# Editing a nanobody against a putative HTH transcription regulator

The target is a putative transcription regulator containing an HTH domain, possibly just one domain of the protein.

Target sequence: MATRTAPLTRYMELVAAFPLRPLRSEAQLDRAIKVVDGLIDQAKRTKDEEDYLDVLGTLIEGYEEVHHPMGEVSGIGMLIHLMEARGVNQAGVSQGASLPLSTVSEILAGKRKLNVKHIKALSRFFKVAPGLFIDQQ

Starting nanobody, numbered sequentially along the chain: QVQLVESGGGLVRTGGSLRLSCAASGSGVRIYRAKWYRQAPGLQREWIATIRYDGSVTYASSVEGRFTGSRENEETVYLYLNNLEPEDTAVYYCEVVLRPSFKTYWGQGTQVTVSS

A model of the two together, with the target as the first chain:
């Protein structure tokens, strides 16, 4: 009598097809994205599929945090974006936010970190939520 | 509590252009994938475009070459509507999948009206 293979649960079928391991390359990320897309394209998902997707999503976020850290770049990037969108140069930011020009220059060059005082001044000047300048915890 | 806000709709003449936006608000949410749909009165909802995780966009044949989808940042996508025709008149909706939860959300819609 030949050995019979027991049916896998849906969760274990997904694990067998794409194991839940740390992602270490763009190629692995691309494959993970294809798996996610397949699951989210379904009209409905089973609990097993939701559980698998939750874990895979955590692995994707872990990869992204290493390769696209939000903190330092996000705050400076947002300042640059607002300056471009509003047509304001460094001198304009310095005057409007009441910050020394050297402070604005150093922040944009990455030589000085944004602090609470800077964030309050910039958010008031640009009329945006302070959270736009805050590094993600 | 996630909210999606579509904007940019309005009244425009034939041949005109509009830019629609869809912005997700909420703590720590980022757009994984966005789709644009439209629904004209008395018709079924029509898929228009899919903006994928890598920023690539696919289009329905009815709008290809005239509409352009793009990702502005992690929370916002656009749909540029060019060379508009009266048959493009519809309510336009965005459907987004947000990460890390991968849950799907729909906006309330924005009206586009194209006059002759």
């Amino acid at each position: 009598m030949a050995t019979r293979t027991a049916p896998l649960t849906r969760y274990m079928e997904l694990v067998a097809a794409f194991p839940l391991r740390p992602l270490r390359s763009e190629a692995q990320l691309d494959r993970a994205i294809k798996v996610v897309d397949g699951l989210i394209d379904q009209a409905k998902r089973t609990k097993d599929e939701e559980d698998y997707l939750d874990v895979l999503g955590t692995l994707i976020e872990g990869y992204e945090e290493v390769h696209h850290p939000m903190g330092e770049v996000s705050g400076i990037g947002m300042l640059i974006h607002l300056m471009e969108a509003r047509g304001v140069n460094q001198a304009g930011v310095s005057q409007g936010a009441s910050l020394p020009l050297s402070t604005v220059s150093e922040i944009l060059a990455g030589k000085r970190k944004l602090n609470v005082k800077h964030i309050k001044a910039l958010s008031r000047f640009f009329k945006v939520a302070p959270g736009l300048f805050i590094d993600q915890q | 509590q996630v909210q999606l806000v579509e904007s940019g709709g309005g009244l425009v003449r034939t041949g005109g252009s509009l830019r629609l936006s869809c912005a997700a608000s909420g703590s720590g949410v980022r757009i994984y994938r966005a789709k644009w749909y439209r629904q004209a009165p008395g018709l079924q909802r029509e898929w228009i475009a899919t903006i994928r995780y890598d920023g690539s966009v696919t289009y329905a044949s009815s709008v290809e070459g005239r509409f352009t989808g793009s990702r502005e940042n992690e929370e916002t996508v656009y749909l540029y509507l060019n060379n508009l025709e009266p048959e493009d008149t519809a309510v336009y909706y965005c459907e987004v999948v947000l990460r890390p939860s991968f849950k799907t959300y729909w906006g309330q819609g924005t009206q586009v009206t194209v006059s002759s």

All structures and binding effects described here are computed predictions, not measurements.

## R33H

The binder's Arg33, in CDR1, packs against target Ile40 and forms a salt bridge with target Asp41. Changing it to histidine is predicted to be deleterious. The variant has no reliable pose, but a shorter, mostly uncharged side chain would presumably struggle to pair with the aspartate. The starting design remains the template.

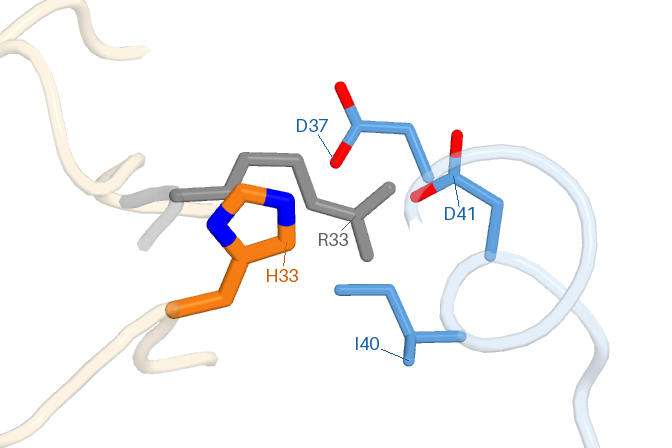
R33H beside target Asp37, Ile40 and Asp41, with the old side chain gray, the new one orange and target residues blue. Only one of the repeated predictions is pictured each time, with dashes for its possible hydrogen bonds; some don't hold up in repeat predictions, and the text doesn't count them.

## G28L

Gly28, also in the binder's CDR1, has no stable contact with the target. A leucine here is predicted to be neutral and is not kept. The pose shifts and binder Phe102 picks up target Ile40, but the leucine finds no lasting partner, which probably explains why its bulk matters little.

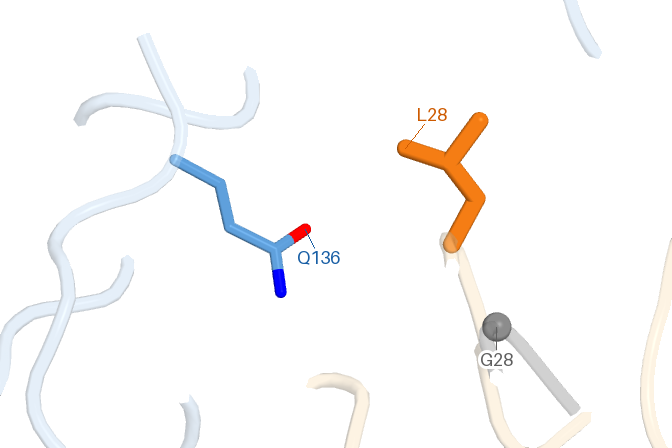
G28L, with target Gln136.

## R33Y

This variant puts tyrosine in place of binder Arg33, the partner of target Ile40 and Asp41. The edit is predicted to destabilize the complex strongly and is dropped. No dependable pose emerges. Tyrosine can donate a hydrogen bond, but that is probably a poor substitute for a positive charge beside an acid.

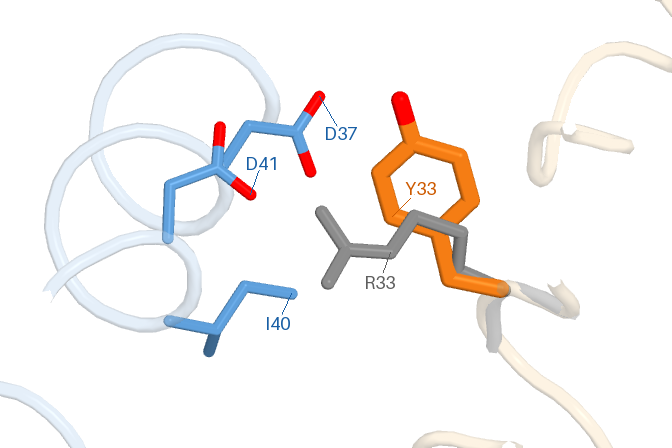
R33Y laid onto the template's pose, with target Asp37, Ile40 and Asp41.

## P100N

In CDR3, the binder's Pro100 rests against target Glu61. Asparagine is predicted to be deleterious, so the proline stays. The variant adopts a different pose in which Asn100 only grazes Glu61. Proline restricts the backbone, and losing it may loosen the loop as well as the packing.

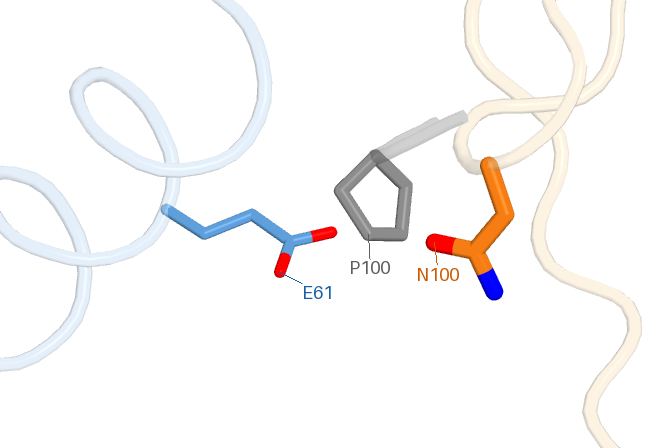
P100N, with target Glu61.

## F102H

Phe102, further along the binder's CDR3, packs on target Val36, Leu53 and Gly57. With histidine there, the edit is predicted to be strongly deleterious and is discarded. The binder cannot be placed with confidence. A polar ring is probably a poor match for this nonpolar patch.

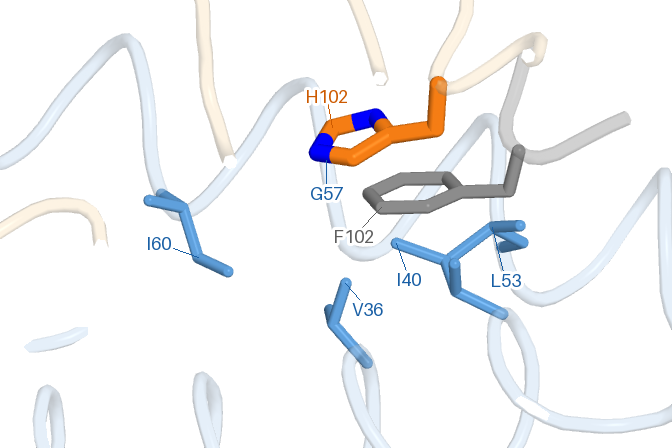
F102H, with target Val36, Ile40, Leu53, Gly57 and Ile60.

## R33F

Phenylalanine now replaces binder Arg33, which lies on target Ile40 and pairs with Asp41. This is predicted to destabilize the complex severely, and arginine is retained. Again the pose is uncertain. All three replacements remove the full positive charge and introduce a rigid ring, so either change could be responsible.

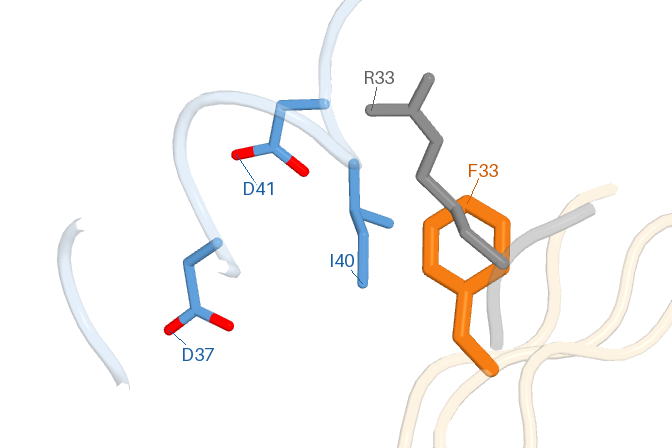
R33F, with target Asp37, Ile40 and Asp41.

## F102L

Here leucine takes the place of binder Phe102, which contacts target Val36, Leu53 and Gly57. The edit is predicted to be beneficial, and this variant becomes the template. Leu102 touches the same three residues in a shifted pose, so the contacts alone do not explain the gain. A smaller, branched hydrocarbon may simply fit better than a flat ring.

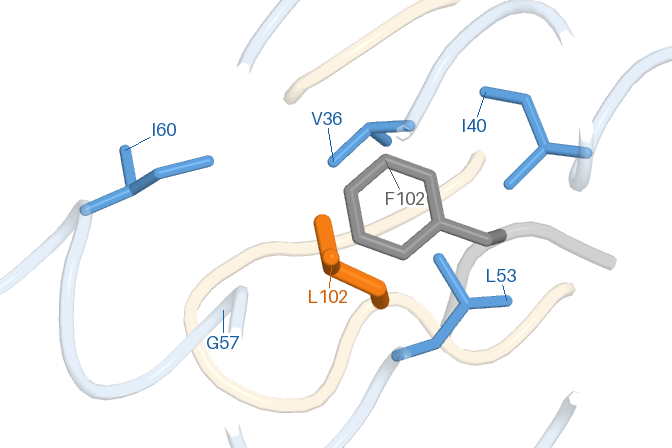
F102L, with target Val36, Ile40, Leu53, Gly57 and Ile60.

## Y53F

The binder's Tyr53, in CDR2, packs on target Ile33 and hydrogen-bonds to target Glu64. Removing its hydroxyl is predicted to be neutral, and the template keeps tyrosine. Phe53 packs on both residues, while binder Lys35 gains a salt bridge to target Asp41. The hydrogen bond seems dispensable, or else the new contacts offset its loss.

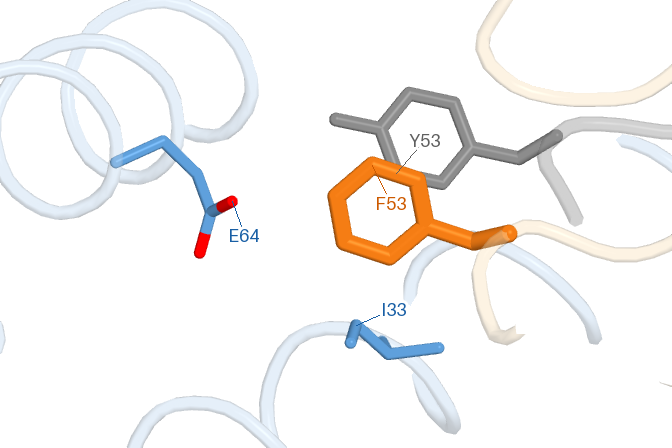
Y53F, with target Ile33 and Glu64.

## G28S

Binder Gly28, still without a steady partner on the target, becomes serine. The predicted effect is neutral, leaving the template unchanged. Although the pose moves, Ser28 makes no persistent contact either, so its hydroxyl apparently has little to act on.

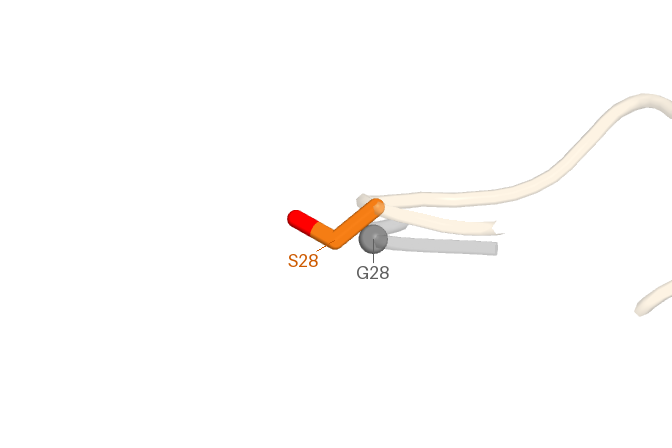
G28S with the old binder laid onto the new pose and no target residue near enough to draw.

## L102D

Aspartate replaces the binder's Leu102, which sits against target Val36, Leu53 and Gly57. This edit is predicted to be highly deleterious and is rejected. No credible pose is found. Burying a carboxylate against nonpolar groups is costly, and nearby target Asp54 may repel it too.

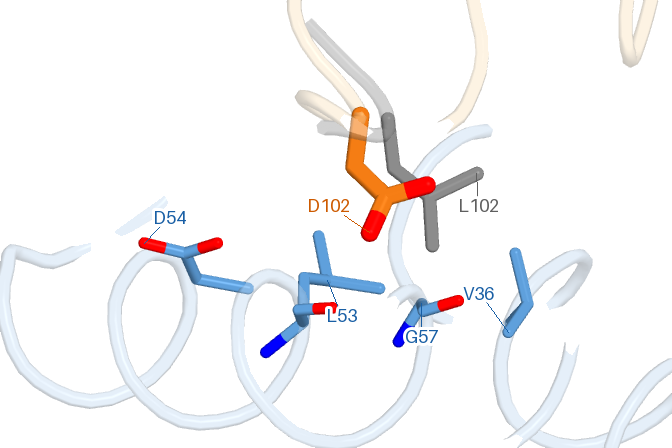
L102D laid onto the template's pose, with target Val36, Leu53, Asp54 and Gly57.

## R99Y

Arg99, in the binder's CDR3, forms a salt bridge with target Glu61. Swapping it for tyrosine is predicted to stabilize the complex, and the edit joins F102L in the template.

Tyr99 packs on target Ile60 and Glu61, and the pose shifts. Binder Tyr32 gains packing on target Ile33, while binder Arg33 and Lys35 gain salt bridges to target Asp37 and Asp41, respectively. Binder Arg30 loses its salt bridge to Glu61, Pro100 leaves that same glutamate, and Tyr53 loses its hydrogen bond to target Glu64. Covering Ile60 may be worth more than the original ion pair, though the wider rearrangement could also contribute.

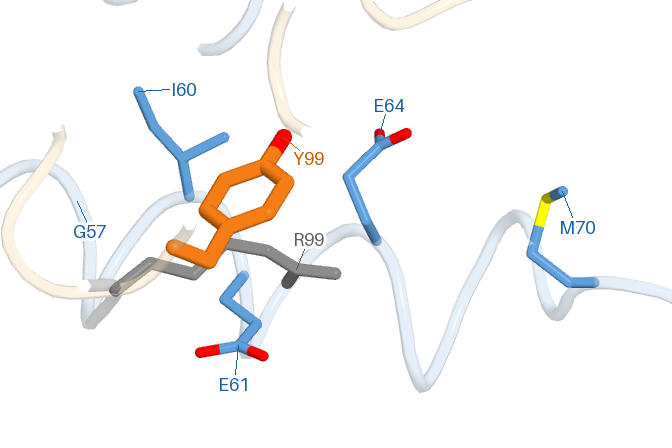
R99Y, with target Gly57, Ile60, Glu61, Glu64 and Met70.

## S101K

The binder's Ser101, in CDR3, only brushes target Leu53 and Asp54. Lysine at this position is predicted to destabilize the complex strongly, so serine stays. Yet Lys101 packs on Asp54 and forms a salt bridge with it, and in the shifted pose binder Arg30 regains target Glu61. These contacts do not account for the loss. Perhaps the long side chain disturbs the seating of neighboring Leu102.

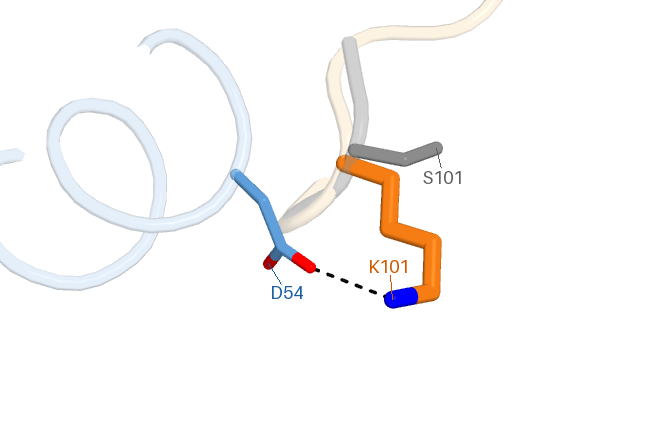
S101K with the old binder laid onto the new pose, beside target Asp54.

## G26W

Gly26, in the binder's CDR1, makes no consistent contact with the target. Tryptophan is predicted to be neutral and is not carried forward. The pose shifts, but even this large ring finds nothing to hold, suggesting that the position lies outside the interface.

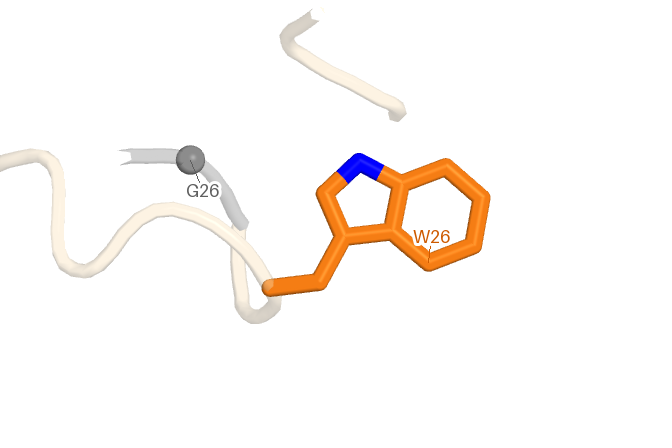
G26W with the old binder laid onto the new pose and no target residue within drawing range.

## G28S with F102L and R99Y

Serine is tried again at binder Gly28, which in the present template lightly touches target Glu61. This time the edit is predicted to be beneficial, and it enters the template. Ser28 has no steady target contact, so the interface offers no direct explanation. Serine may restrain CDR1 in a way that helps only after R99Y, since leucine and serine were both neutral here before that edit.

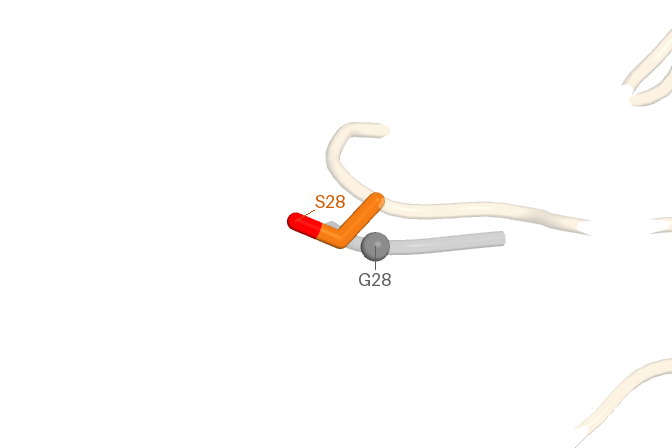
G28S with the old binder laid onto the new pose and no target residue close enough to show.

## Y99L

Binder Tyr99, which packs on target Ile60 and Glu61, is changed to leucine. The prediction is neutral, and tyrosine is retained. Leu99 covers target Gly57 and Ile60 in a shifted pose. Binder Gln3 reaches target Leu132, and binder Arg30 packs on target Glu64 and hydrogen-bonds to its backbone. Meanwhile, binder Arg33 loses its salt bridge to target Asp37, and Pro100 leaves target Thr58. Since both tyrosine and leucine reach Ile60, nonpolar packing probably matters more here than aromaticity.

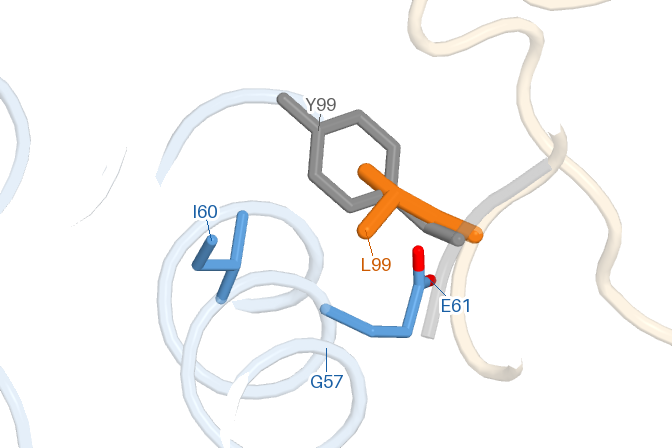
Y99L with the old binder laid onto the new pose, beside target Gly57, Ile60 and Glu61.

## V97I

Val97, in the binder's CDR3, packs against target Ile40. Enlarging it to isoleucine is predicted to be strongly deleterious, and valine stays. Ile97 still touches Ile40, but the pose shifts. Binder Tyr99 gains packing on target Ile33 and Glu64, plus a hydrogen bond to the latter. Binder Tyr53 loses both of those residues, and binder Arg30 loses its salt bridge to target Glu65. The extra carbon may push the binder out of a close fit.

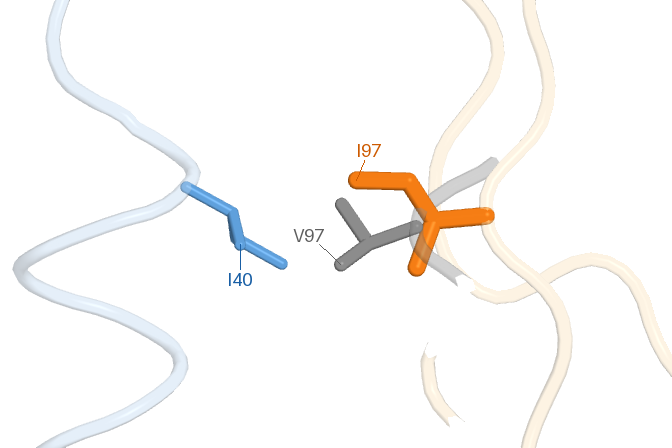
V97I, with target Ile40.

## The final design

The best design carries G28S, R99Y and F102L. It is predicted to form a much more stable complex than the starting nanobody, with moderate confidence in the modelled interface.

Final sequence: QVQLVESGGGLVRTGGSLRLSCAASGSSVRIYRAKWYRQAPGLQREWIATIRYDGSVTYASSVEGRFTGSRENEETVYLYLNNLEPEDTAVYYCEVVLYPSLKTYWGQGTQVTVSS

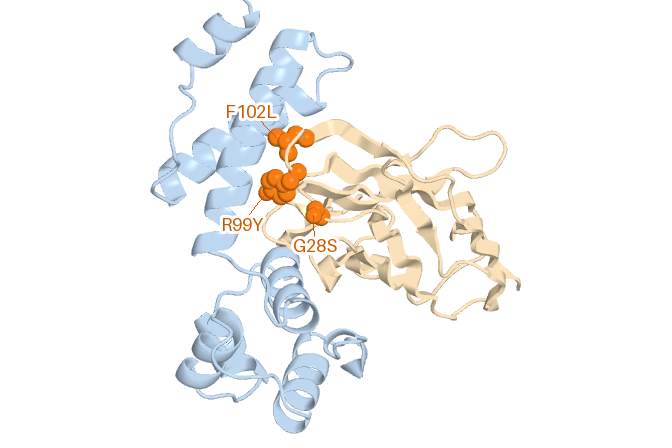
The whole final complex, with the target pale blue, the binder pale orange and the side chains that differ from the start as orange spheres.

## What this target wants from a binder

The predictions favor close nonpolar packing on the target's helices, flanked by arginines that meet its acids. In CDR3, position 102 needs a hydrophobic side chain against target Val36, Leu53 and Gly57, with leucine preferred over phenylalanine. Position 99 takes tyrosine or leucine against target Ile60. Valine suits position 97 against target Ile40, and proline suits position 100, which ends up on target Thr58.

In CDR1, the models favor keeping Arg33, paired with target Asp37 and Asp41. Binder Arg30 pairs with target Glu61 and Glu65, and binder Tyr32 packs on target Ile33, Val36 and Ile40 while hydrogen-bonding to Asp37, though neither was edited. In CDR2, position 53 accepts tyrosine or phenylalanine against target Ile33 and Glu64. Positions 26 and 28 appear tolerant, with Ser28 helping only in the later template.

The predictions argue against rings at binder position 33, histidine or aspartate at 102, asparagine at 100, lysine at 101 and extra bulk at 97. Even on this acidic surface, an added salt bridge does not guarantee better predicted binding.